# Designing a minibinder for Cardinium adenylate kinase

The target is adenylate kinase from Cardinium.

Target sequence: MLNIILVGPPGSGKGTQAERMIQKYGFISIALGALLRQQIAENGANKSRIEAYINNGQLVPDDISFQIIRELIETKPSDESLLLDGFPRTIVQATFLDNCLVSYHAKIDGVILLDVPNVHLLKRLRERATIEARPDDQDDDKIKARMHIYQQKTLPMLNYYQHQNKLYRVDGTQAIDEVTKAIETIIDRLKL

Starting binder: NEELRRRLEELYKELRQLIEFYRAAEARAKKYGSEDAYEEMAFFAELIAMVLKEIESVRKKLQ

Backbone model:
């Protein structure tokens, strides 16, 4: 059993790497967004609250996220490996996750960070959005500054796991297959 | 006040560009349903919210 958190900003290629990890290693994917949408489809108790947040592209409050994550951990087979994607994003969420896992004699074994500078992220996001108009360079700099502030919200959570010697940084500017090889090296080492 | 009006104009320009990114991510979410697209929507929505707060602050200073 191996429980991994995959962290990466939008545009980092995190989704592609998560799919490859699932296919190669058989992780059970815990993608918070997908779990929230599943709650809506199954007419769960929090459906209307979740719809209000997801349909507007907003993060749900922690009480909803914690309820869903706790239930999943409580009901999963004890021998299955987890890949967490999109949760935790804050130190409060990370502390909750660790406390929840300890109750089931489990732990986070590693946190893999796809490390990509904001200039590369913006370029990838523009290419994916098929936006052809070239913006003013000053507008790019302002957007990059906003991206930096957004990403600083994750820093305390990353430091929390770094102090546990669980943080593994991967250069996300590499080609997709090279990023995959780096991730596989980390996972294969953790399995030993 | 001229500096503040110029800053407000630049904030609206930034806002328009962020809305374009948000709409592109929304289109991809609708077409493919991918987690990446939904995360991009949330990401750009957060950046838009930061710009709107700053616009409100500048507009109050111009009153």
């Amino acid at each position: 059993m191996l429980n991994i958190i995959l962290v990466g900003p939008p545009g980092s290629g995190k989704g592609t790497q998560a799919e490859r990890m699932i296919q190669k290693y058989g992780f059970i994917s815990i993608a918070l967004g997908a779990l929230l949408r599943q709650q809506i489809a199954e007419n769960g108790a929090n459906k209307s609250r979740i719809e209000a947040y997801i349909n507007n592209g907003q993060l749900v409050p922690d009480d909803i996220s914690f309820q869903i994550i706790r239930e999943l951990i409580e009901t999963k087979p004890s021998d299955e490996s987890l890949l967490l994607d999109g949760f935790p994003r804050t130190i409060v969420q990370a502390t909750f996750l660790d406390n929840c896992l300890v109750s089931y004699h489990a732990k986070i074994d590693g946190v893999i960070l796809l490390d990509v500078p904001n200039v590369h992220l913006l370029k990838r996001l523009r290419e994916r959005a098929t936006i052809e108009a070239r913006p003013d360079d000053q507008d790019d700099d302002k957007i990059k500054a906003r991206m930096h502030i957004y990403q600083q919200k994750t820093l305390p959570m990353l430091n929390y796991y770094q102090h546990q010697n669980k943080l593994y940084r991967v250069d996300g500017t590499q080609a997709i297959d090279e990023v995959t090889k780096a991730i596989e090296t980390i996972i294969d080492r953790l399995k030993l | 006040n001229e500096e503040l009006r110029r800053r407000l104009e630049e904030l609206y320009k930034e806002l328009r560009q962020l809305i374009e990114f948000y709409r592109a991510a929304e289109a991809r979410a609708k077409k493919y349903g991918s987690e990446d697209a939904y995360e991009e929507m949330a990401f750009f929505a957060e950046l838009i919210a930061m710009v709107l707060k700053e616009i409100e602050s500048v507009r109050k200073k111009l009153q």

All structures here are computed rather than measured, so read every effect on binding as a prediction.

## Contacts along both binder helices

What happens when the binder takes K to R at position 13, R to W at 28 and F to N at 43? The modelled interface deteriorates sharply, and the variant cannot be placed reliably. Originally, K13 forms salt bridges with target D136 and D139, R28 lies against target R128, and F43 meets target P10, M147 and Y150. Small, polar asparagine may suit that last patch poorly, but no mutation is isolated.

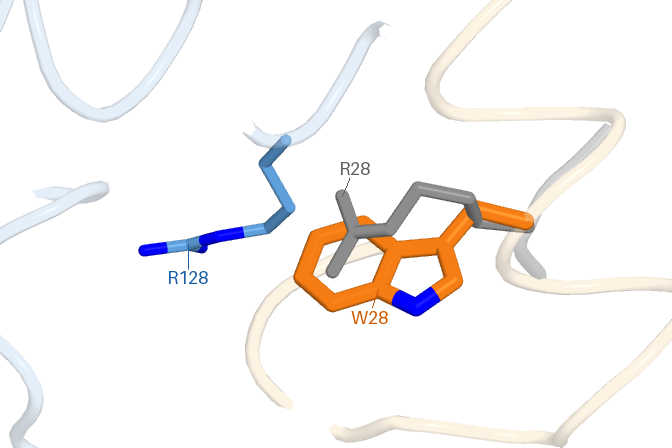
R to W at 28 is overlaid on the earlier pose near target R128, with the old side chain gray, the new one orange and target residues blue. The close-ups each come from a single predicted structure, whose polar contacts are dashed; the text goes by what most predictions agree on, which may be fewer bonds.

How does K to R at 13 fare with F to L at 21 and E to D at 39? This variant is inferior to the start by the score. R13 keeps the lysine's salt bridges. However, F21 touches target L122, L125, R126 and I131, whereas L21 retains only R126. D39 also loses the salt bridges to target K14 and R89 while staying near negatively charged target D85. Both shorter side chains plausibly contribute.

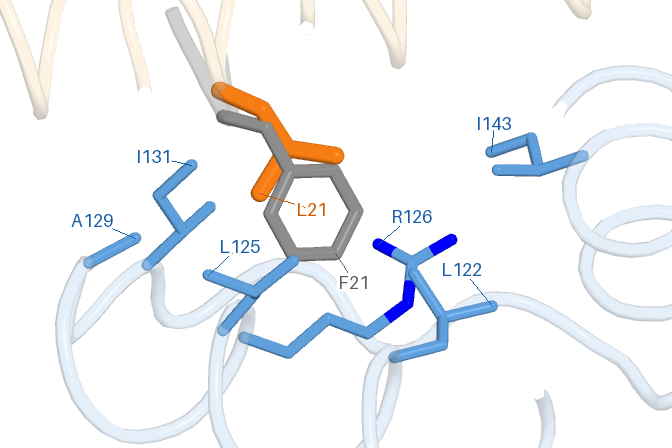
F to L at 21 is shown among target L122, L125, R126 and I131.

What comes of Y to L at 22, R to H at 28 and Y to E at 38? The modelled interface is essentially unchanged, and the starting binder remains the best design so far. Position 22 loses a faint contact with target N55, while 28 and 38 now only graze target R128 and R37. These contacts may matter little, or losses may be offset by relieving the repulsion between binder R28 and target R128.

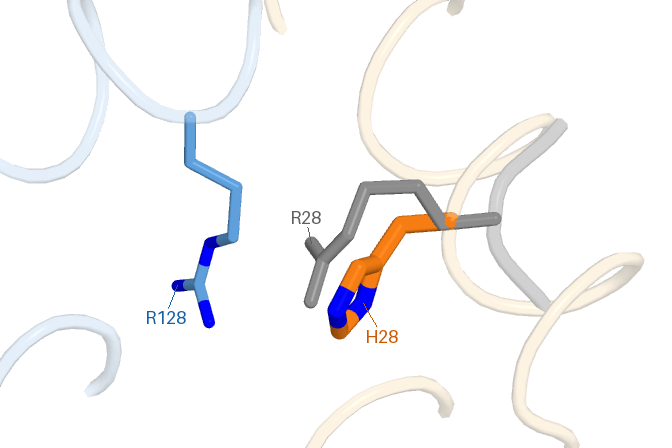
R to H at 28 appears beside target R128.

What about K to R at 13 with F to M at 43? The variant is far inferior by the score and is dropped. With no dependable placement, we cannot tell what becomes of the salt bridges from 13 or the nonpolar contacts from 43. Both mutations preserve the general chemistry, and the contacts offer no explanation.

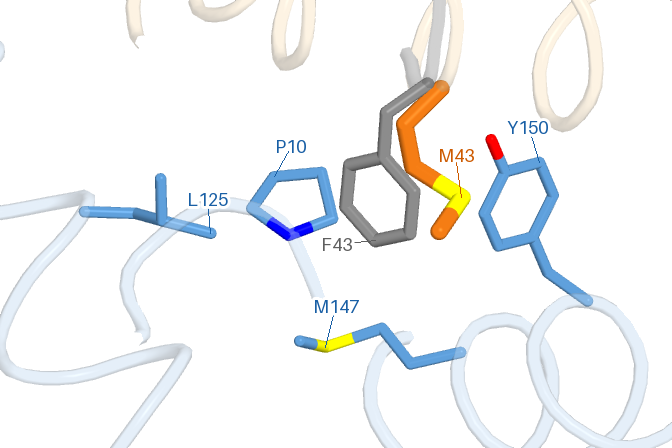
F to M at 43 is overlaid on the earlier pose by target P10, M147 and Y150.

## The acidic start of helix 2 and the facing helix

What follows from D to E at 36 and K to E at 53? The modelled interface improves, making this the best design so far. D36 forms a hydrogen bond with the backbone of target G15, whereas the longer E36 rests against target R128 and forms a salt bridge. Position 53 has no lasting target contact in either form. The new bridge is a plausible cause, although a change in overall charge could also help.

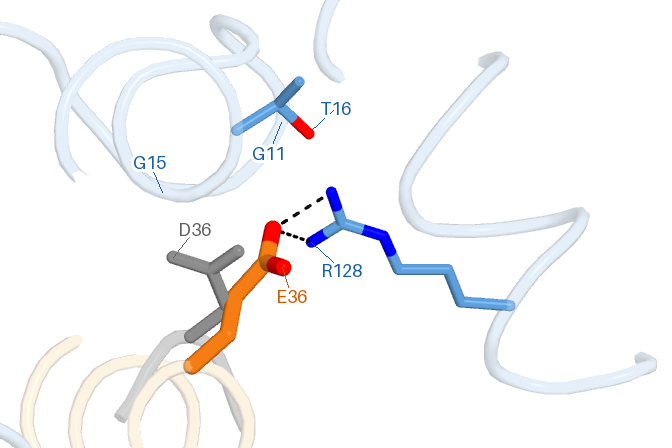
D to E at 36 is shown with target G15 and R128.

On this new background, what do F to Q at 21 and E to D at 39 do? The variant scores as much inferior. Polar Q21 keeps contact with target I131 but gives up L122, L125 and R126. D39 retains the salt bridge to target K14 this time. The contacts point toward the lost aromatic ring, but they cannot apportion the effect.

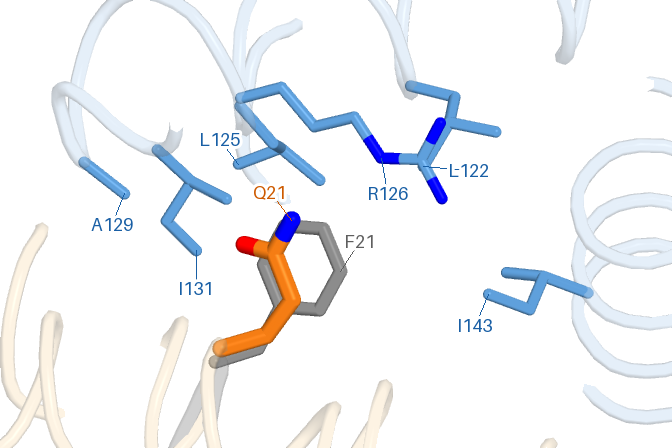
F to Q at 21 is drawn among target L122, L125, R126 and I131.

What does E to D at 39 do alone? The modelled interface deteriorates greatly, leaving the binder's position uncertain. E39 pairs with target K14 while sitting close to target D85. Glutamate's extra carbon may make that balance of attraction and repulsion easier to satisfy, even though aspartate can sometimes reach the lysine. This result also means the previous loss cannot simply be assigned to Q21.

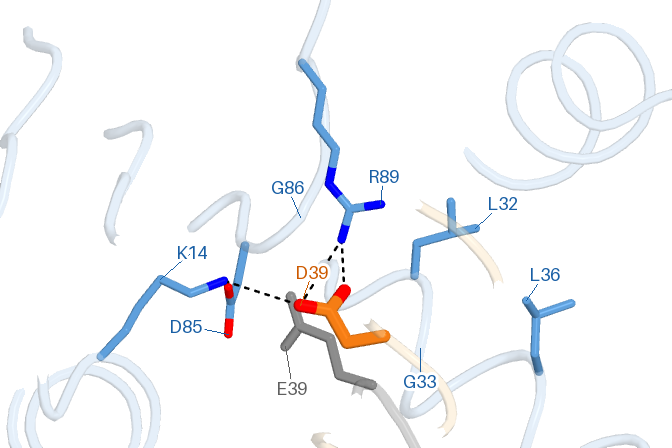
E to D at 39 is shown near target K14, D85 and R89.

How does the design respond to Y to E at 22? By the score it is about level with the best design so far, which keeps its tyrosine. Y22 leans on target I54 in this background, while E22 makes no persistent contact. Since an acid can replace the ring at little apparent cost, this position seems peripheral.

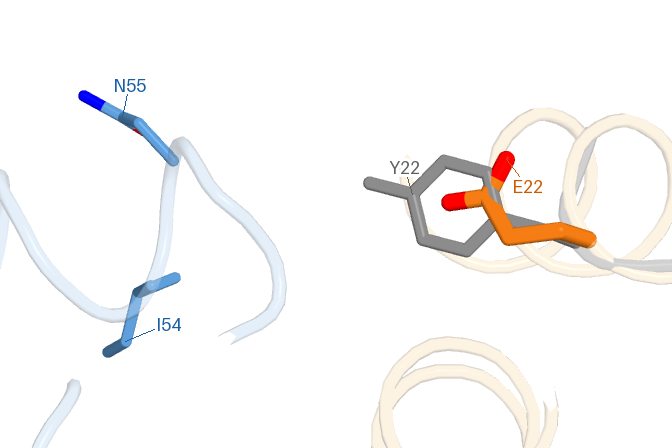
Y to E at 22 appears beside target I54 and N55.

What is the effect of E to D at 35 with E to Y at 54? The modelled interface deteriorates severely, and no trustworthy arrangement emerges. E35 normally nestles against target G33 and A34 and pairs with target R37, while E54 pairs with target R146. Shortening one acid and removing the other's charge could disturb both ends of helix 2, but their separate effects are unknown.

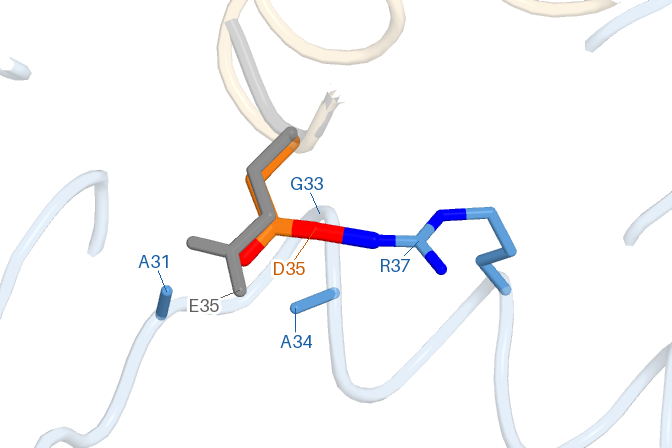
E to D at 35 is drawn with target G33, A34 and R37.

## The nonpolar middle and its charged flanks

What happens with F to M at 43 alone? The variant is superior by the score and becomes the best design so far. M43 touches target P10, M147 and Y150, just as F43 does, and binder R28 loses a hydrogen bond to the backbone of target R128. These contacts do not explain the gain, though flexible methionine may fit more comfortably. Its earlier poor showing came with R13 and without E36 and E53, so context appears to matter.

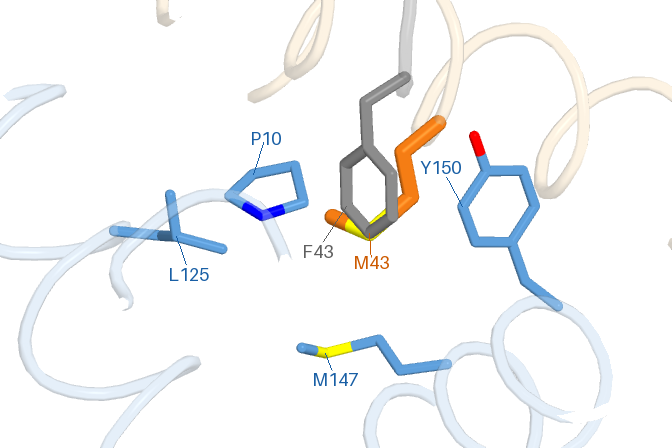
F to M at 43 is shown among target P10, L125, M147 and Y150.

What about E to D at 14, E to H at 20 and E to D at 35? The result is far inferior by the score, with no reliable binding geometry. Beforehand, E14 pairs with target R146, E20 pairs with target R134, and E35 forms hydrogen bonds with the backbone of target G33 and A34. Lost reach or charge could weaken any of these interactions.

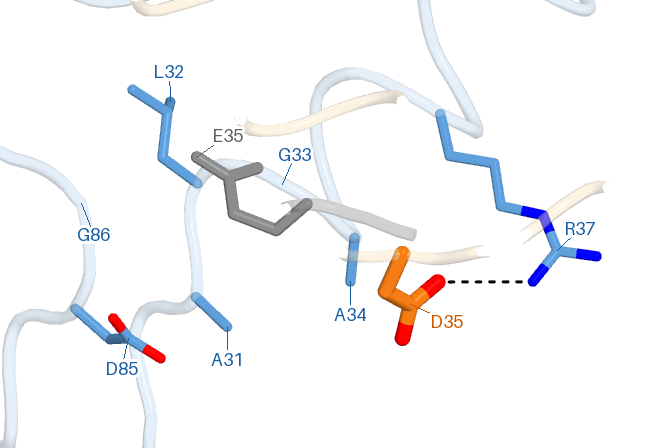
E to D at 35 appears near target G33, A34, R37 and D85.

How does L to M at 18 fare? The modelled interface deteriorates markedly, and the binder has no well-defined placement. L18 sits against target I143. Both side chains are nonpolar, so leucine's branched shape may be what matters, either for that contact or for supporting the binder's own helices.

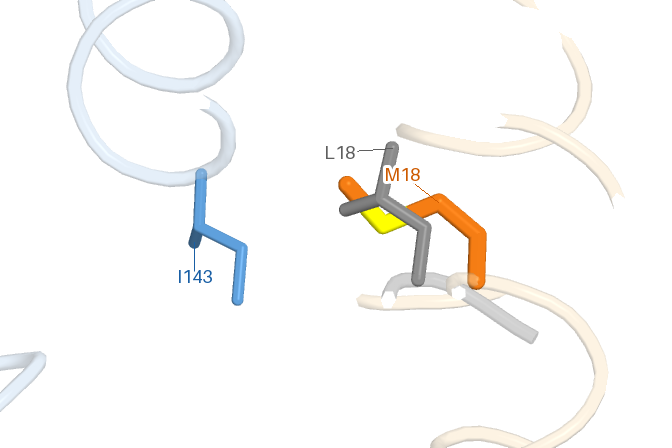
L to M at 18 is shown beside target I143.

What results from F to R at 21 and R to M at 28? By the score, the variant is greatly inferior, and its position on the target is unresolved. The mutations remove the R28 charge beside target R128 but put a new one into the largely nonpolar patch F21 occupies, next to target R126. That placement is probably unfavorable, although M28 is not tested separately.

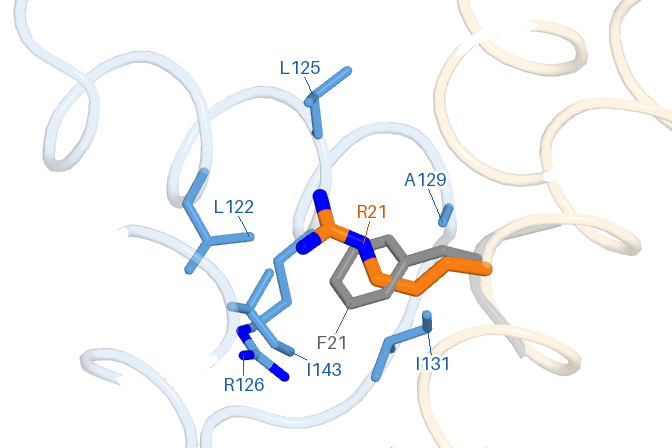
F to R at 21 is overlaid on the earlier pose among target L122, L125, R126 and I131.

## Around the target's G57, L59 and R89

What do E to S at 10, A to E at 42 and E to S at 46 bring? The modelled interface improves, and all three mutations enter the best design so far. A42 only brushes the target, whereas E42 lies against target L59 and forms a salt bridge with target R89. S10 trades a salt bridge with target K142 for a hydrogen bond. S46 keeps contact with target Y150 but loses the bridge to target K153. The new pairing may outweigh those losses, and serine at 46 may avoid crowding acids together, but neither idea is tested alone.

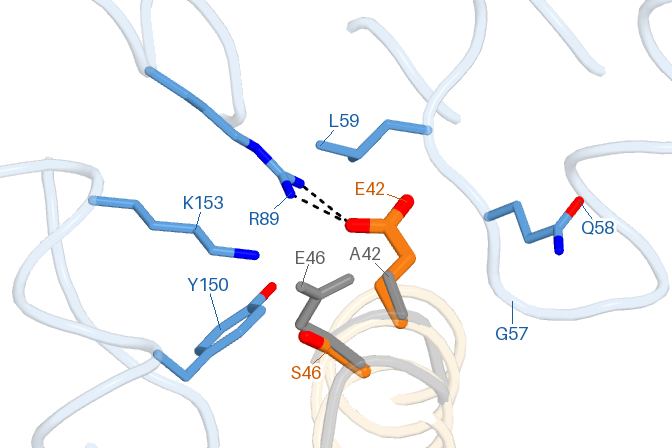
A to E at 42 and E to S at 46 are drawn with target L59, R89, Y150 and K153.

What happens with Y to S at 22, E to D at 39 and A to E at 45? The modelled interface deteriorates heavily, and no convincing complex is predicted. Y22 only skims target N55 through G57, E39 pairs with target K14, and A45 sits against target G57. D39 is already unfavorable alone in an earlier background, and a bulky acid at 45 may also crowd the target's loop.

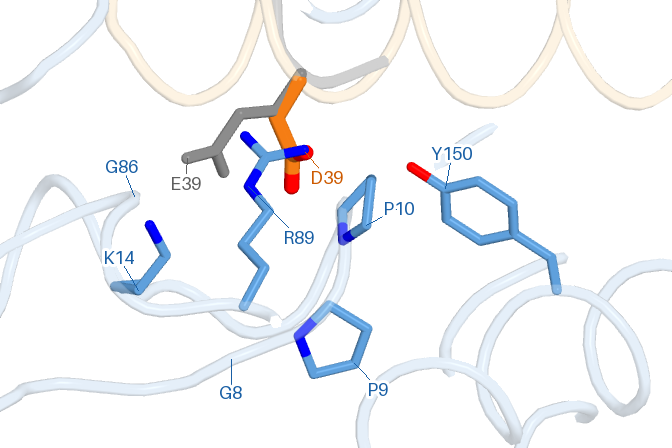
E to D at 39 is overlaid on the earlier pose near target K14 and R89.

## What this target wants from a binder

The best design overall carries S10, E36, E42, M43, S46 and E53. It is far superior to the start by the score, and its interface is predicted with confidence.

Final binder: NEELRRRLESLYKELRQLIEFYRAAEARAKKYGSEEAYEEMEMFASLIAMVLEEIESVRKKLQ

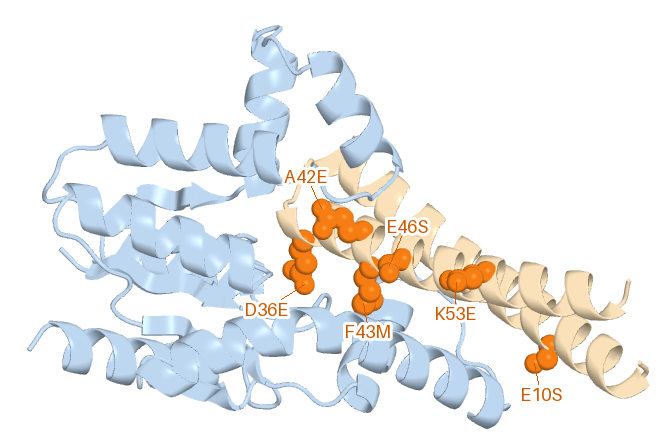
The final complex shows the target in pale blue, the binder in pale orange and the side chains that differ from the start as orange spheres.

The predictions favor a nonpolar center with particular shapes: binder L18 against target I143, F21 across target L122, L125, R126 and I131, and M43 against target P10, M147 and Y150. Binder F44, L47 and M50 extend this surface, though they are never varied.

Around that center, the predictions favor glutamates that reach the target's basic residues. Binder E39, which pairs with target K14, has the clearest support. E36 and E42 reach target R128 and R89, each arriving as part of a beneficial group of mutations. The best design also keeps E35 for target R37, E20 for target R134, E14 and E54 for target R146, and K13 for target D136 and D139. Position 22 appears tolerant, and 28 and 38 may allow some change.

The predictions argue most directly against aspartate at 39 and methionine at 18. Replacing F21, shortening E35 and putting arginine at 13 also accompany poorer modelled interfaces, though always alongside other mutations.